Changes to a minibinder against a bacterial cyclase

Target, a bacterial cyclase: MTTTLKIDIQVRDYDLWRHAFSQDQAGRAAHGMRRYRIFRPVDDDKRVLLDADFDESASAQGFLDVLRSKVWPDPEKAPAKIGQPTAVVARLVETHEY

Starting binder: SYSHLSPEEARRKYEEEGESMKRKLPRFQLEDVAAFRRQNGGKESEEELMAAVKKLAGMYERIEASYLEMLRRKYLGQ

Predicted starting complex, target first:
Amino acid sequence: MTTTLKIDIQVRDYDLWRHAFSQDQAGRAAHGMRRYRIFRPVDDDKRVLLDADFDESASAQGFLDVLRSKVWPDPEKAPAKIGQPTAVVARLVETHEY
Amino acid sequence: SYSHLSPEEARRKYEEEGESMKRKLPRFQLEDVAAFRRQNGGKESEEELMAAVKKLAGMYERIEASYLEMLRRKYLGQ
Repeated sequence: MTTTLKIDIQVRDYDLWRHAFSQDQAGRAAHGMRRYRIFRPVDDDKRVLLDADFDESASAQGFLDVLRSKVWPDPEKAPAKIGQPTAVVARLVETHEY
Repeated sequence: SYSHLSPEEARRKYEEEGESMKRKLPRFQLEDVAAFRRQNGGKESEEELMAAVKKLAGMYERIEASYLEMLRRKYLGQ
């Protein structure tokens, strides 16, 4: 069963955020992340939406706990972030293609 | 992607984006010092305050250096 960590982040600039993201401070693969998708709202260039899939909700929550405790509070690790991101861990319950 | 630029164009883009990025990065400000003092209730020694200021300034310098290094690799292939 796929569990998705969904994160919504306000950023100073996308490219600055993307560079910080590339550093992988929390260890995406080590926490069991299987894939991620990065979205930019079409009408807000200072906001990033991230969907990250895990096999288990405990893995997703463990990764989120590291982000909240070790990454997001540290301006050196997260210099592009503005304020506090919002996040939710959600189970995938349905998909459909037309 | 950027490999199609001449060396002169690449250097110009590096310098231009470097200056733009410096304006966008967070900067060490007097409010950071004030925030530190509020968190400590004003009880820190002068030496503790100066050490915190130096550490904050060094952190912002490292942040900028990391991004400039990224831009150097992007445009100058280093």

Every structure and outcome here comes from a computed prediction, and none has been measured.

1. What does E15->M + S66->E do to the starting design? Binder E15, on the first helix, has no steady contact with the target, while S66, on the second, hydrogen-bonds to target H19. The pair is predicted to bind far worse, and the variant cannot be placed on the target with confidence. Glutamate may be too long for the serine's spot, though this trial cannot separate the two changes. The starting design remains the template, the best design so far, on which each trial is built.

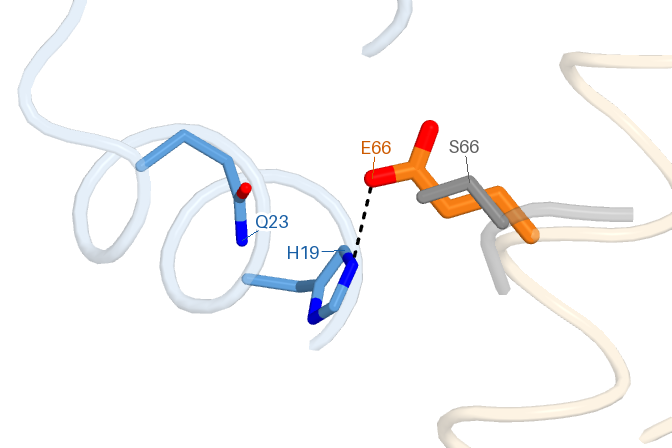
S66->E near target H19 and Q23, with the old side chain in gray, the new one in orange and target residues in blue. Dashes in these pictures mark polar contacts in a single prediction; a bond that most other predictions lack is treated as absent in the text.

2. How does E61->Q + E69->K fare? Both glutamates sit on the binder's second helix, without a regular partner on the target. The trial is predicted to be about neutral, and the template stays. Neither new residue engages the target either, which probably explains why the shift in charge matters so little.

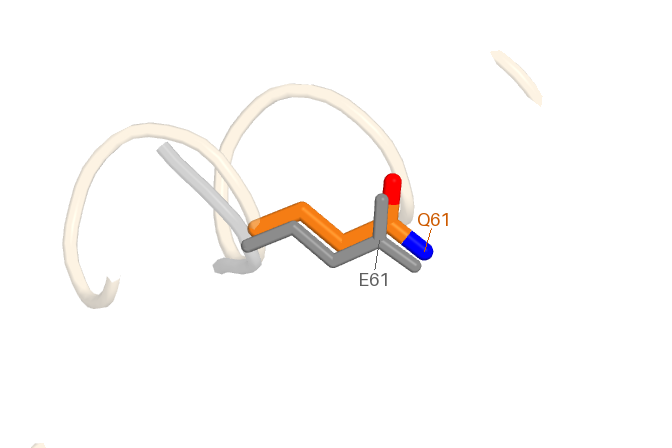
E61->Q, with no target residue near enough to be drawn.

3. What happens with R62->N? Binder R62 reaches from the second helix to form a salt bridge with target E76. The result is a large predicted loss, with no reliable binding arrangement, and the change is dropped. Asparagine has neither the charge nor the reach of arginine, so the salt bridge appears to help hold the binder in place.

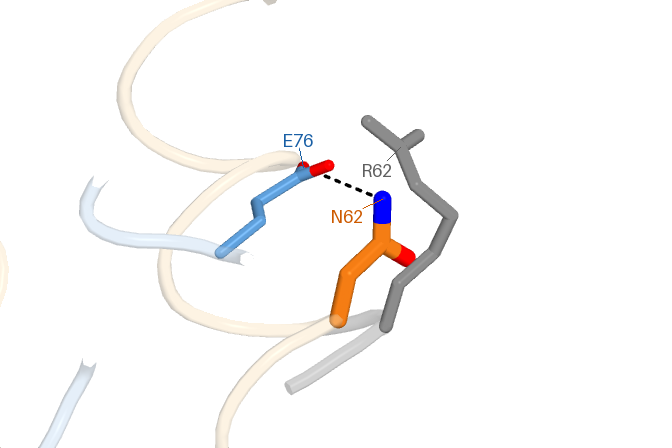
R62->N beside target E76.

4. Where does S66->E + Y67->F land? Binder S66 hydrogen-bonds to target H19. Its neighbor Y67 hydrogen-bonds to the backbone of target L16 and rests against L16, H19 and P79. The variant comes out far behind in the prediction, its position on the target uncertain, and is set aside. Phenylalanine keeps the ring but lacks the hydroxyl, and glutamate is longer than serine, so either hydrogen bond, or both, could account for the loss.

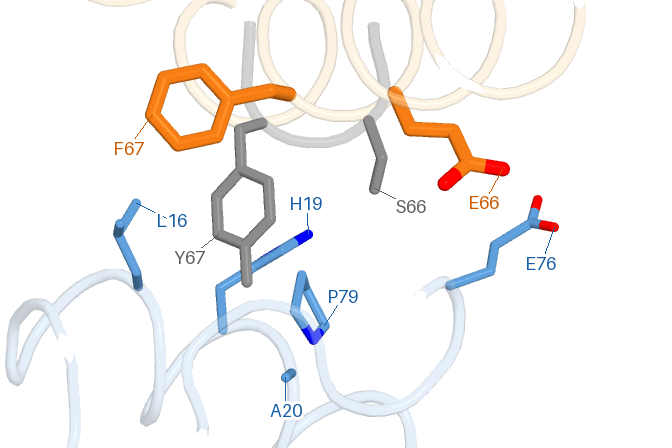
S66->E + Y67->F laid onto the template's pose, with target L16, H19, A20, E76 and P79.

5. What is the effect of R23->E? Binder R23 lies on the first helix and makes no consistent contact with the target. The change is predicted to be deleterious and is not kept. E23 makes no steady contact either, but others shift: binder M21 leaves target L16, binder Y67 loses its hydrogen bond to the L16 backbone and its contact with target H19, and binder I63 picks up target P75. The effect seems indirect, perhaps a result of adding negative charge to a helix that faces an acidic part of the target.

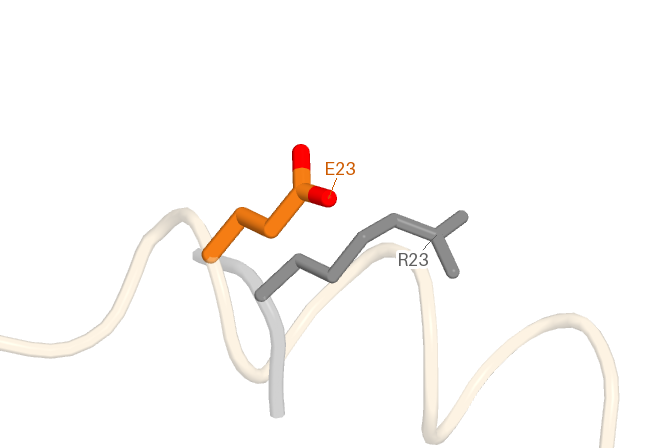
R23->E, with no target residue within drawing range.

6. How does M21->R compare with the template? Binder M21, on the first helix, lies against target L16. The variant scores far below the template, which stays, and the prediction finds no convincing place for it. Methionine against leucine is a hydrophobic pairing, and a charged arginine is probably costly to bury there.

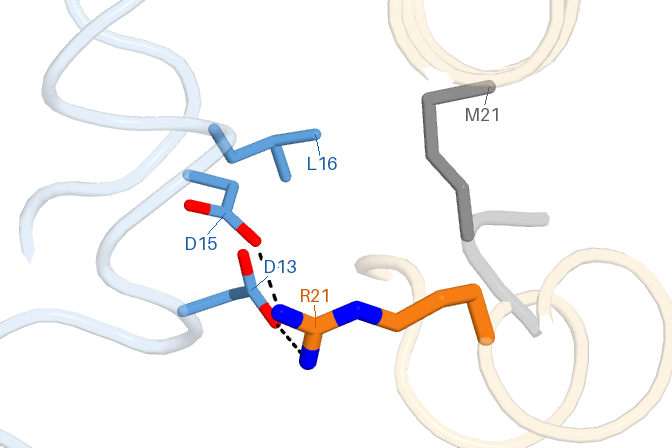
M21->R with target D13, D15 and L16.

7. What follows from M21->V + I63->A? Binder M21 touches target L16, and binder I63, on the second helix, touches target E76 and P79. The pair is predicted to bind much worse and is discarded. No dependable complex emerges. Both replacements are smaller and may leave gaps in the interface, but their separate contributions are unknown.

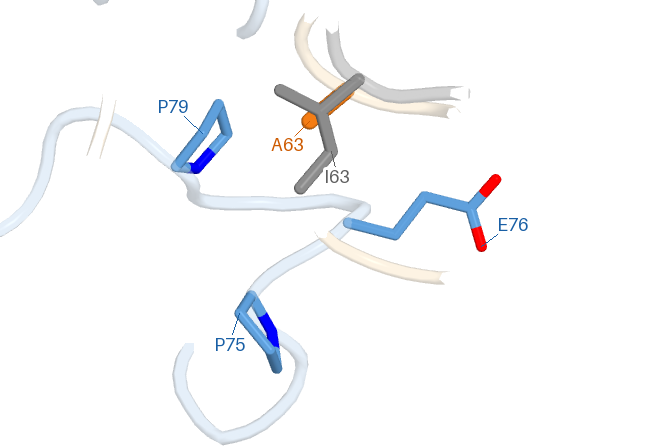
I63->A with target P75, E76 and P79.

8. And M21->K? This again replaces the binder methionine that meets target L16. The predicted loss is large, the binding mode is unresolved, and M21 stays. Although target D13 and D15 are nearby, neither lysine nor arginine pays off here, suggesting that nonpolar contact with L16 matters more than a chance to pair charges.

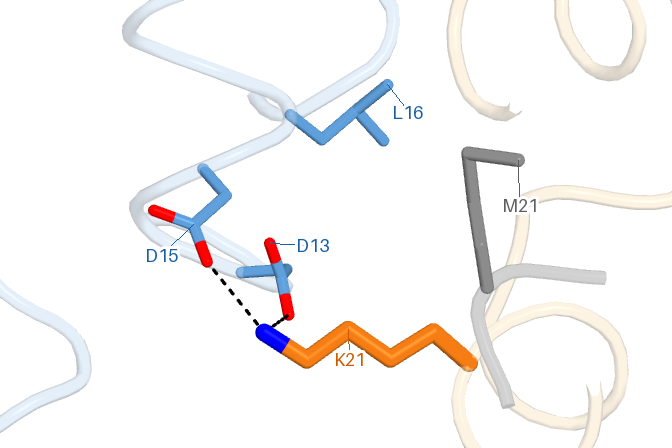
M21->K with target D13, D15 and L16.

9. What does the prediction make of Y14->F + M59->K? Binder Y14, on the first helix, has no steady target partner, while M59, on the second, sits against target P75 and E76. The pair comes out far behind and is not carried forward. With no trustworthy placement, there are no new contacts to explain why. Lysine could fit less well than methionine, or the tyrosine hydroxyl could matter within the binder.

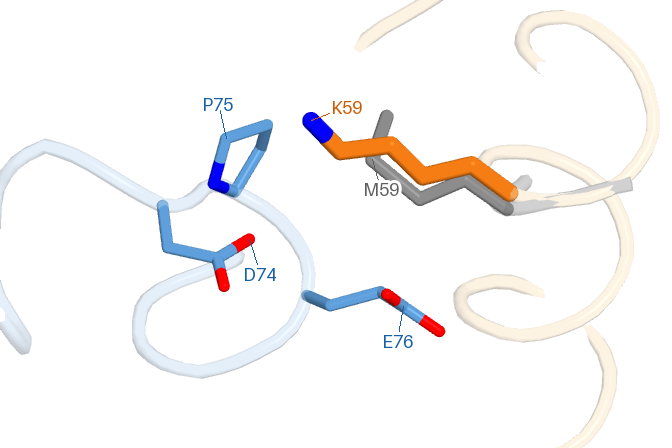
M59->K with target D74, P75 and E76.

10. How does the design respond to R62->N + Y67->L? Binder R62 pairs with target E76, while binder Y67 touches target L16, H19 and P79 and hydrogen-bonds to the L16 backbone. The combination is predicted to be strongly deleterious, yields no well-defined complex, and leaves the template as it was. R62->N already caused a large loss by itself, so this trial says little about leucine at position 67.

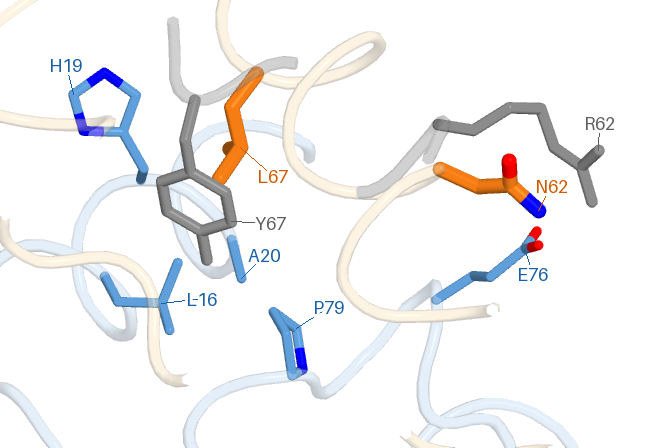
R62->N + Y67->L with target L16, H19, A20, E76 and P79.

11. What comes of I63->F + Y67->V? These binder residues lie a helical turn apart. I63 meets target E76 and P79, and Y67 meets target L16, H19 and P79. The variant scores far below the template and is dropped, with no clear seat on the target. A new ring at 63 might crowd the interface, while valine at 67 might leave a hollow, and the trial cannot tell these apart.

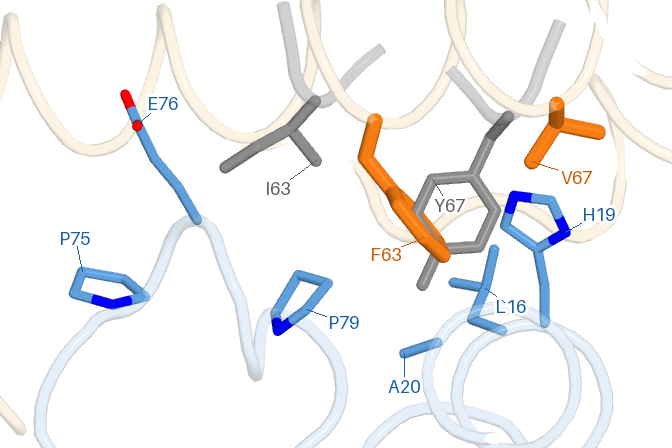
I63->F + Y67->V with target L16, H19, A20, P75, E76 and P79.

12. What does L25->K do? Binder L25, a turn along the first helix from M21, also rests on target L16. The variant is predicted to bind far worse, so leucine stays. Its placement is too uncertain to show contacts. As at position 21, the likely cause is a charge introduced into the small hydrophobic cluster around target L16.

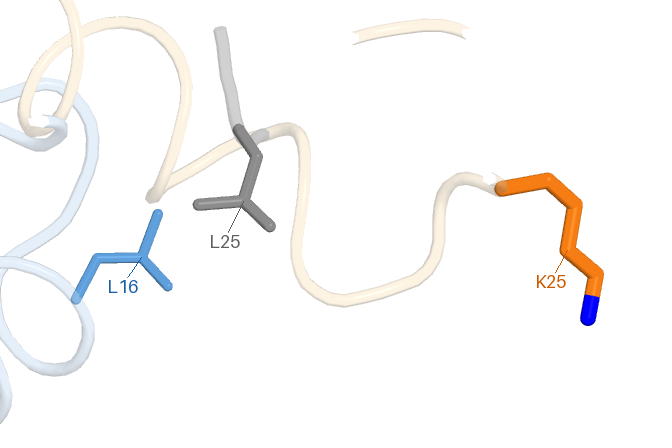
L25->K laid onto the template's pose, beside target L16.

13. How does S66->T turn out? The hydroxyl of binder S66 hydrogen-bonds to target H19. The change brings a large predicted loss, gives no reliable picture of the complex, and is not kept. Threonine also has a hydroxyl, so that group alone is not enough. Its extra methyl may crowd the site or turn the hydroxyl away, and its branching is less suited to a helix.

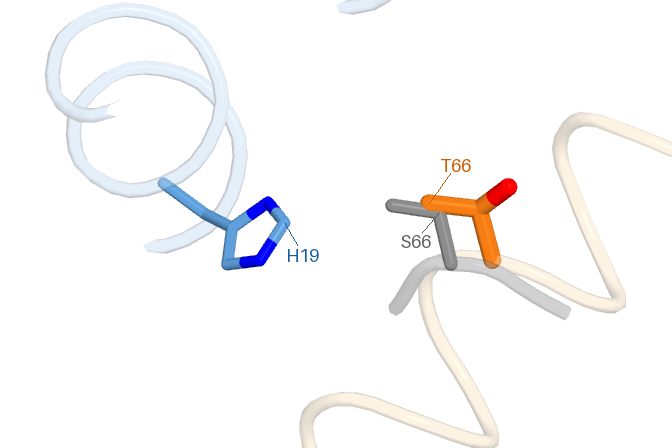
S66->T beside target H19.

14. What happens with P26->Y + M59->F? Binder P26, in the first helix, touches target R12 and P79, and binder M59 touches target P75 and E76. The pair is predicted to bind far better and becomes the template. F59 keeps the methionine's partners, Y26 has no steady target contact, and the binder shifts on the target. Binder M21 now touches target D15, binder K24 forms a salt bridge with that aspartate, and binder F28 meets target R12. In exchange, binder L25 leaves target L16, binder I63 leaves target E76, and binder Y67 loses its hydrogen bond to the L16 backbone. Removing a proline may let the first helix settle differently, though this trial alone cannot credit either change.

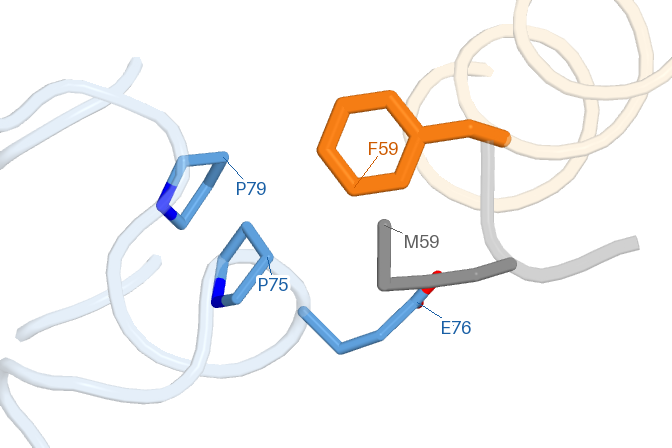
M59->F with target P75, E76 and P79.

15. Where does F59->M leave the design? Binder F59 lies against target P75 and E76, and this change restores the original residue while keeping Y26. It comes out ahead in the prediction and becomes the new template. M59 touches the same two residues. Binder L25 and F28 gain contact with target L16, and binder I63 regains target E76, although the salt bridge from binder K24 to target D15 goes. Flexible methionine probably lets the surfaces fit together better than a rigid ring does. Only P26->Y now differs from the start, so it accounts for the overall gain, apparently by repositioning other residues.

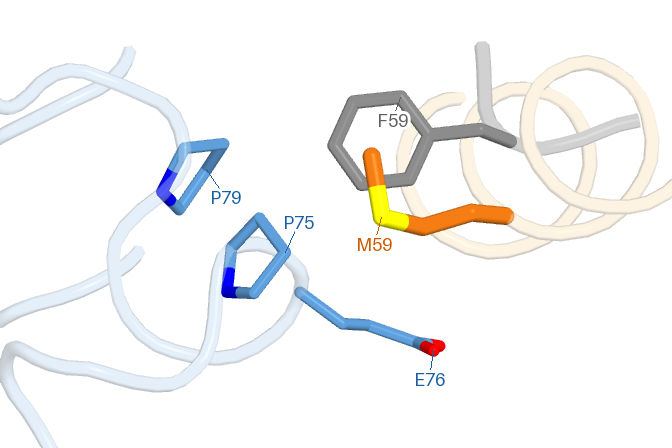
F59->M with target P75, E76 and P79.

16. How does M59->K + S66->E fare on this template? Binder M59 rests on target P75 and E76, and binder S66 hydrogen-bonds to target H19. The pair scores far below the template and is set aside. K59 keeps both partners, while E66 touches H19 without the hydrogen bond. Binder I63 loses target E76, and binder Y67 gains target L16. The missing hydrogen bond is a plausible cause, in line with the other trials at position 66, but lysine may contribute too.

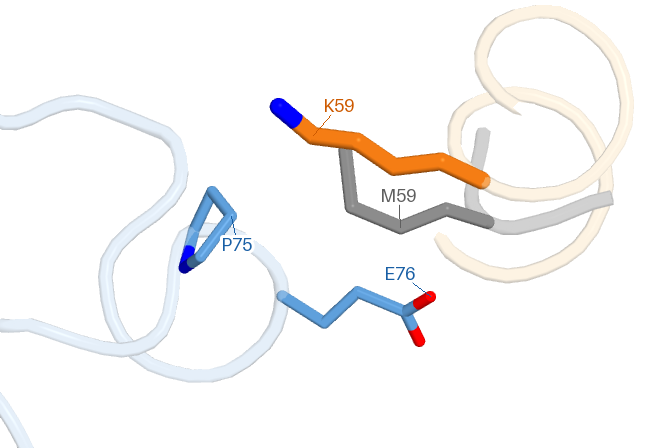
M59->K with target P75 and E76.

17. What is the effect of Y67->R? In the current template, binder Y67 lies against target D15 and H19. The change is predicted to be strongly deleterious, and tyrosine stays. R67 still reaches both residues, but on the other helix binder M21 loses target D15 and L16, and binder K24 no longer nestles against target D13. The aromatic ring may support the seating of both helices in a way that a flexible, charged side chain cannot.

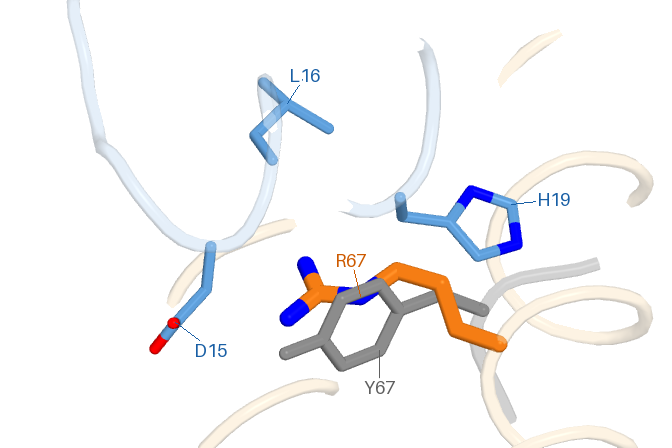
Y67->R with target D15, L16 and H19.

18. What comes of M70->D? Binder M70, farther along the second helix, touches target H19. The variant comes out about level in the prediction, and the template keeps methionine. D70 holds the contact and adds a hydrogen bond to H19. That bond may only repay the cost of drawing aspartate away from water, so an extra interaction need not mean a gain.

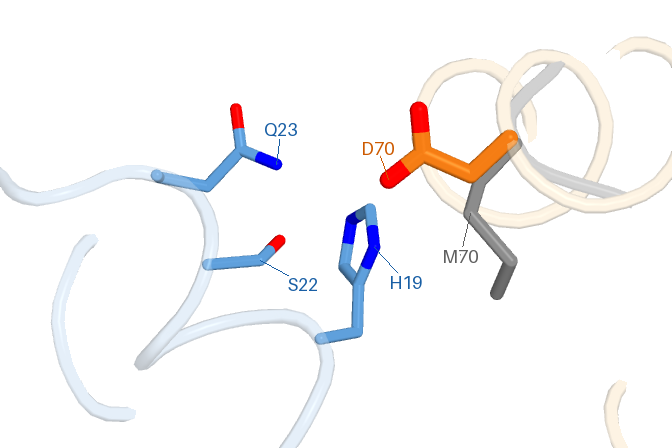
M70->D with target H19, S22 and Q23.

19. How does M59->R compare with the template? Binder M59 sits against target P75 and E76. The change is predicted to be roughly neutral and is not adopted. R59 keeps both contacts, and binder R62 now lies against its salt-bridge partner, target E76. Arginine's long side chain can probably stand in for methionine's. Positive charge at 59 is therefore unlikely, by itself, to explain the losses in the two paired trials containing M59->K.

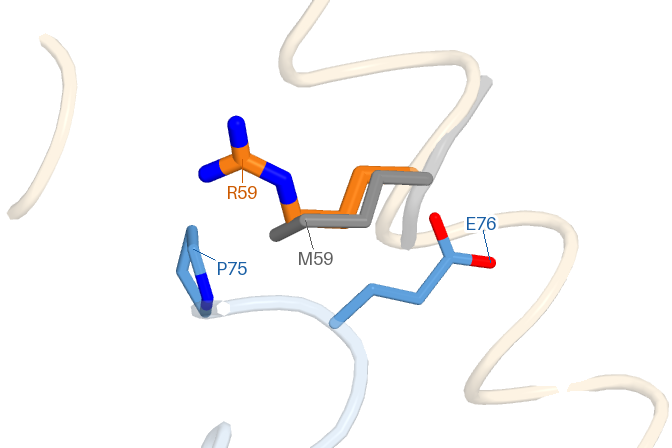
M59->R with target P75 and E76.

The best design overall is the template from trial 15. It differs from the start only by P26->Y, is predicted to bind far better, and has a confidently modelled interface.

Final binder: SYSHLSPEEARRKYEEEGESMKRKLYRFQLEDVAAFRRQNGGKESEEELMAAVKKLAGMYERIEASYLEMLRRKYLGQ

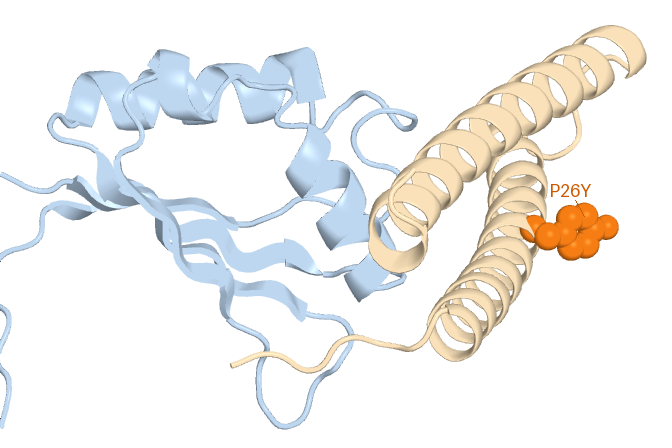
The whole final complex, with the target in pale blue, the binder in pale orange and the side chain changed by P26->Y as orange spheres.

What does this target want from a binder? On the binder's first helix, the predictions favor nonpolar side chains around target L16, supplied by M21, L25 and F28, and tyrosine over proline at 26, probably for its effect on local shape. Polar contacts border this cluster in the final model. Binder K24 forms a salt bridge with target D13, while target R12 makes salt bridges with binder E31 and D32, a hydrogen bond with binder Y60 and a backbone hydrogen bond with binder F28. Binder positions 24, 28, 31, 32 and 60 were never varied, so their importance is inferred from the model alone.

On the second helix, the predictions favor a long, positive arginine at 62 for target E76, a small serine at 66 for target H19, and an aromatic tyrosine at 67 against target D15 and H19. Isoleucine at 63 seems to suit target E76 and P79, though it was changed only alongside other residues. There is more freedom at binder position 59, where methionine and arginine do about equally well and methionine does better than phenylalanine, and at 70, which accepts methionine or aspartate. Binder positions 61 and 69 tolerate the polar replacements tried.

The predictions argue against positive charges at binder positions 21 and 25, a short neutral residue at 62, even a slightly bulkier threonine at 66, and arginine at 67. They also disfavor glutamate at 23, which, like the favored tyrosine at 26, shows that a residue with no steady target contact can still alter predicted binding.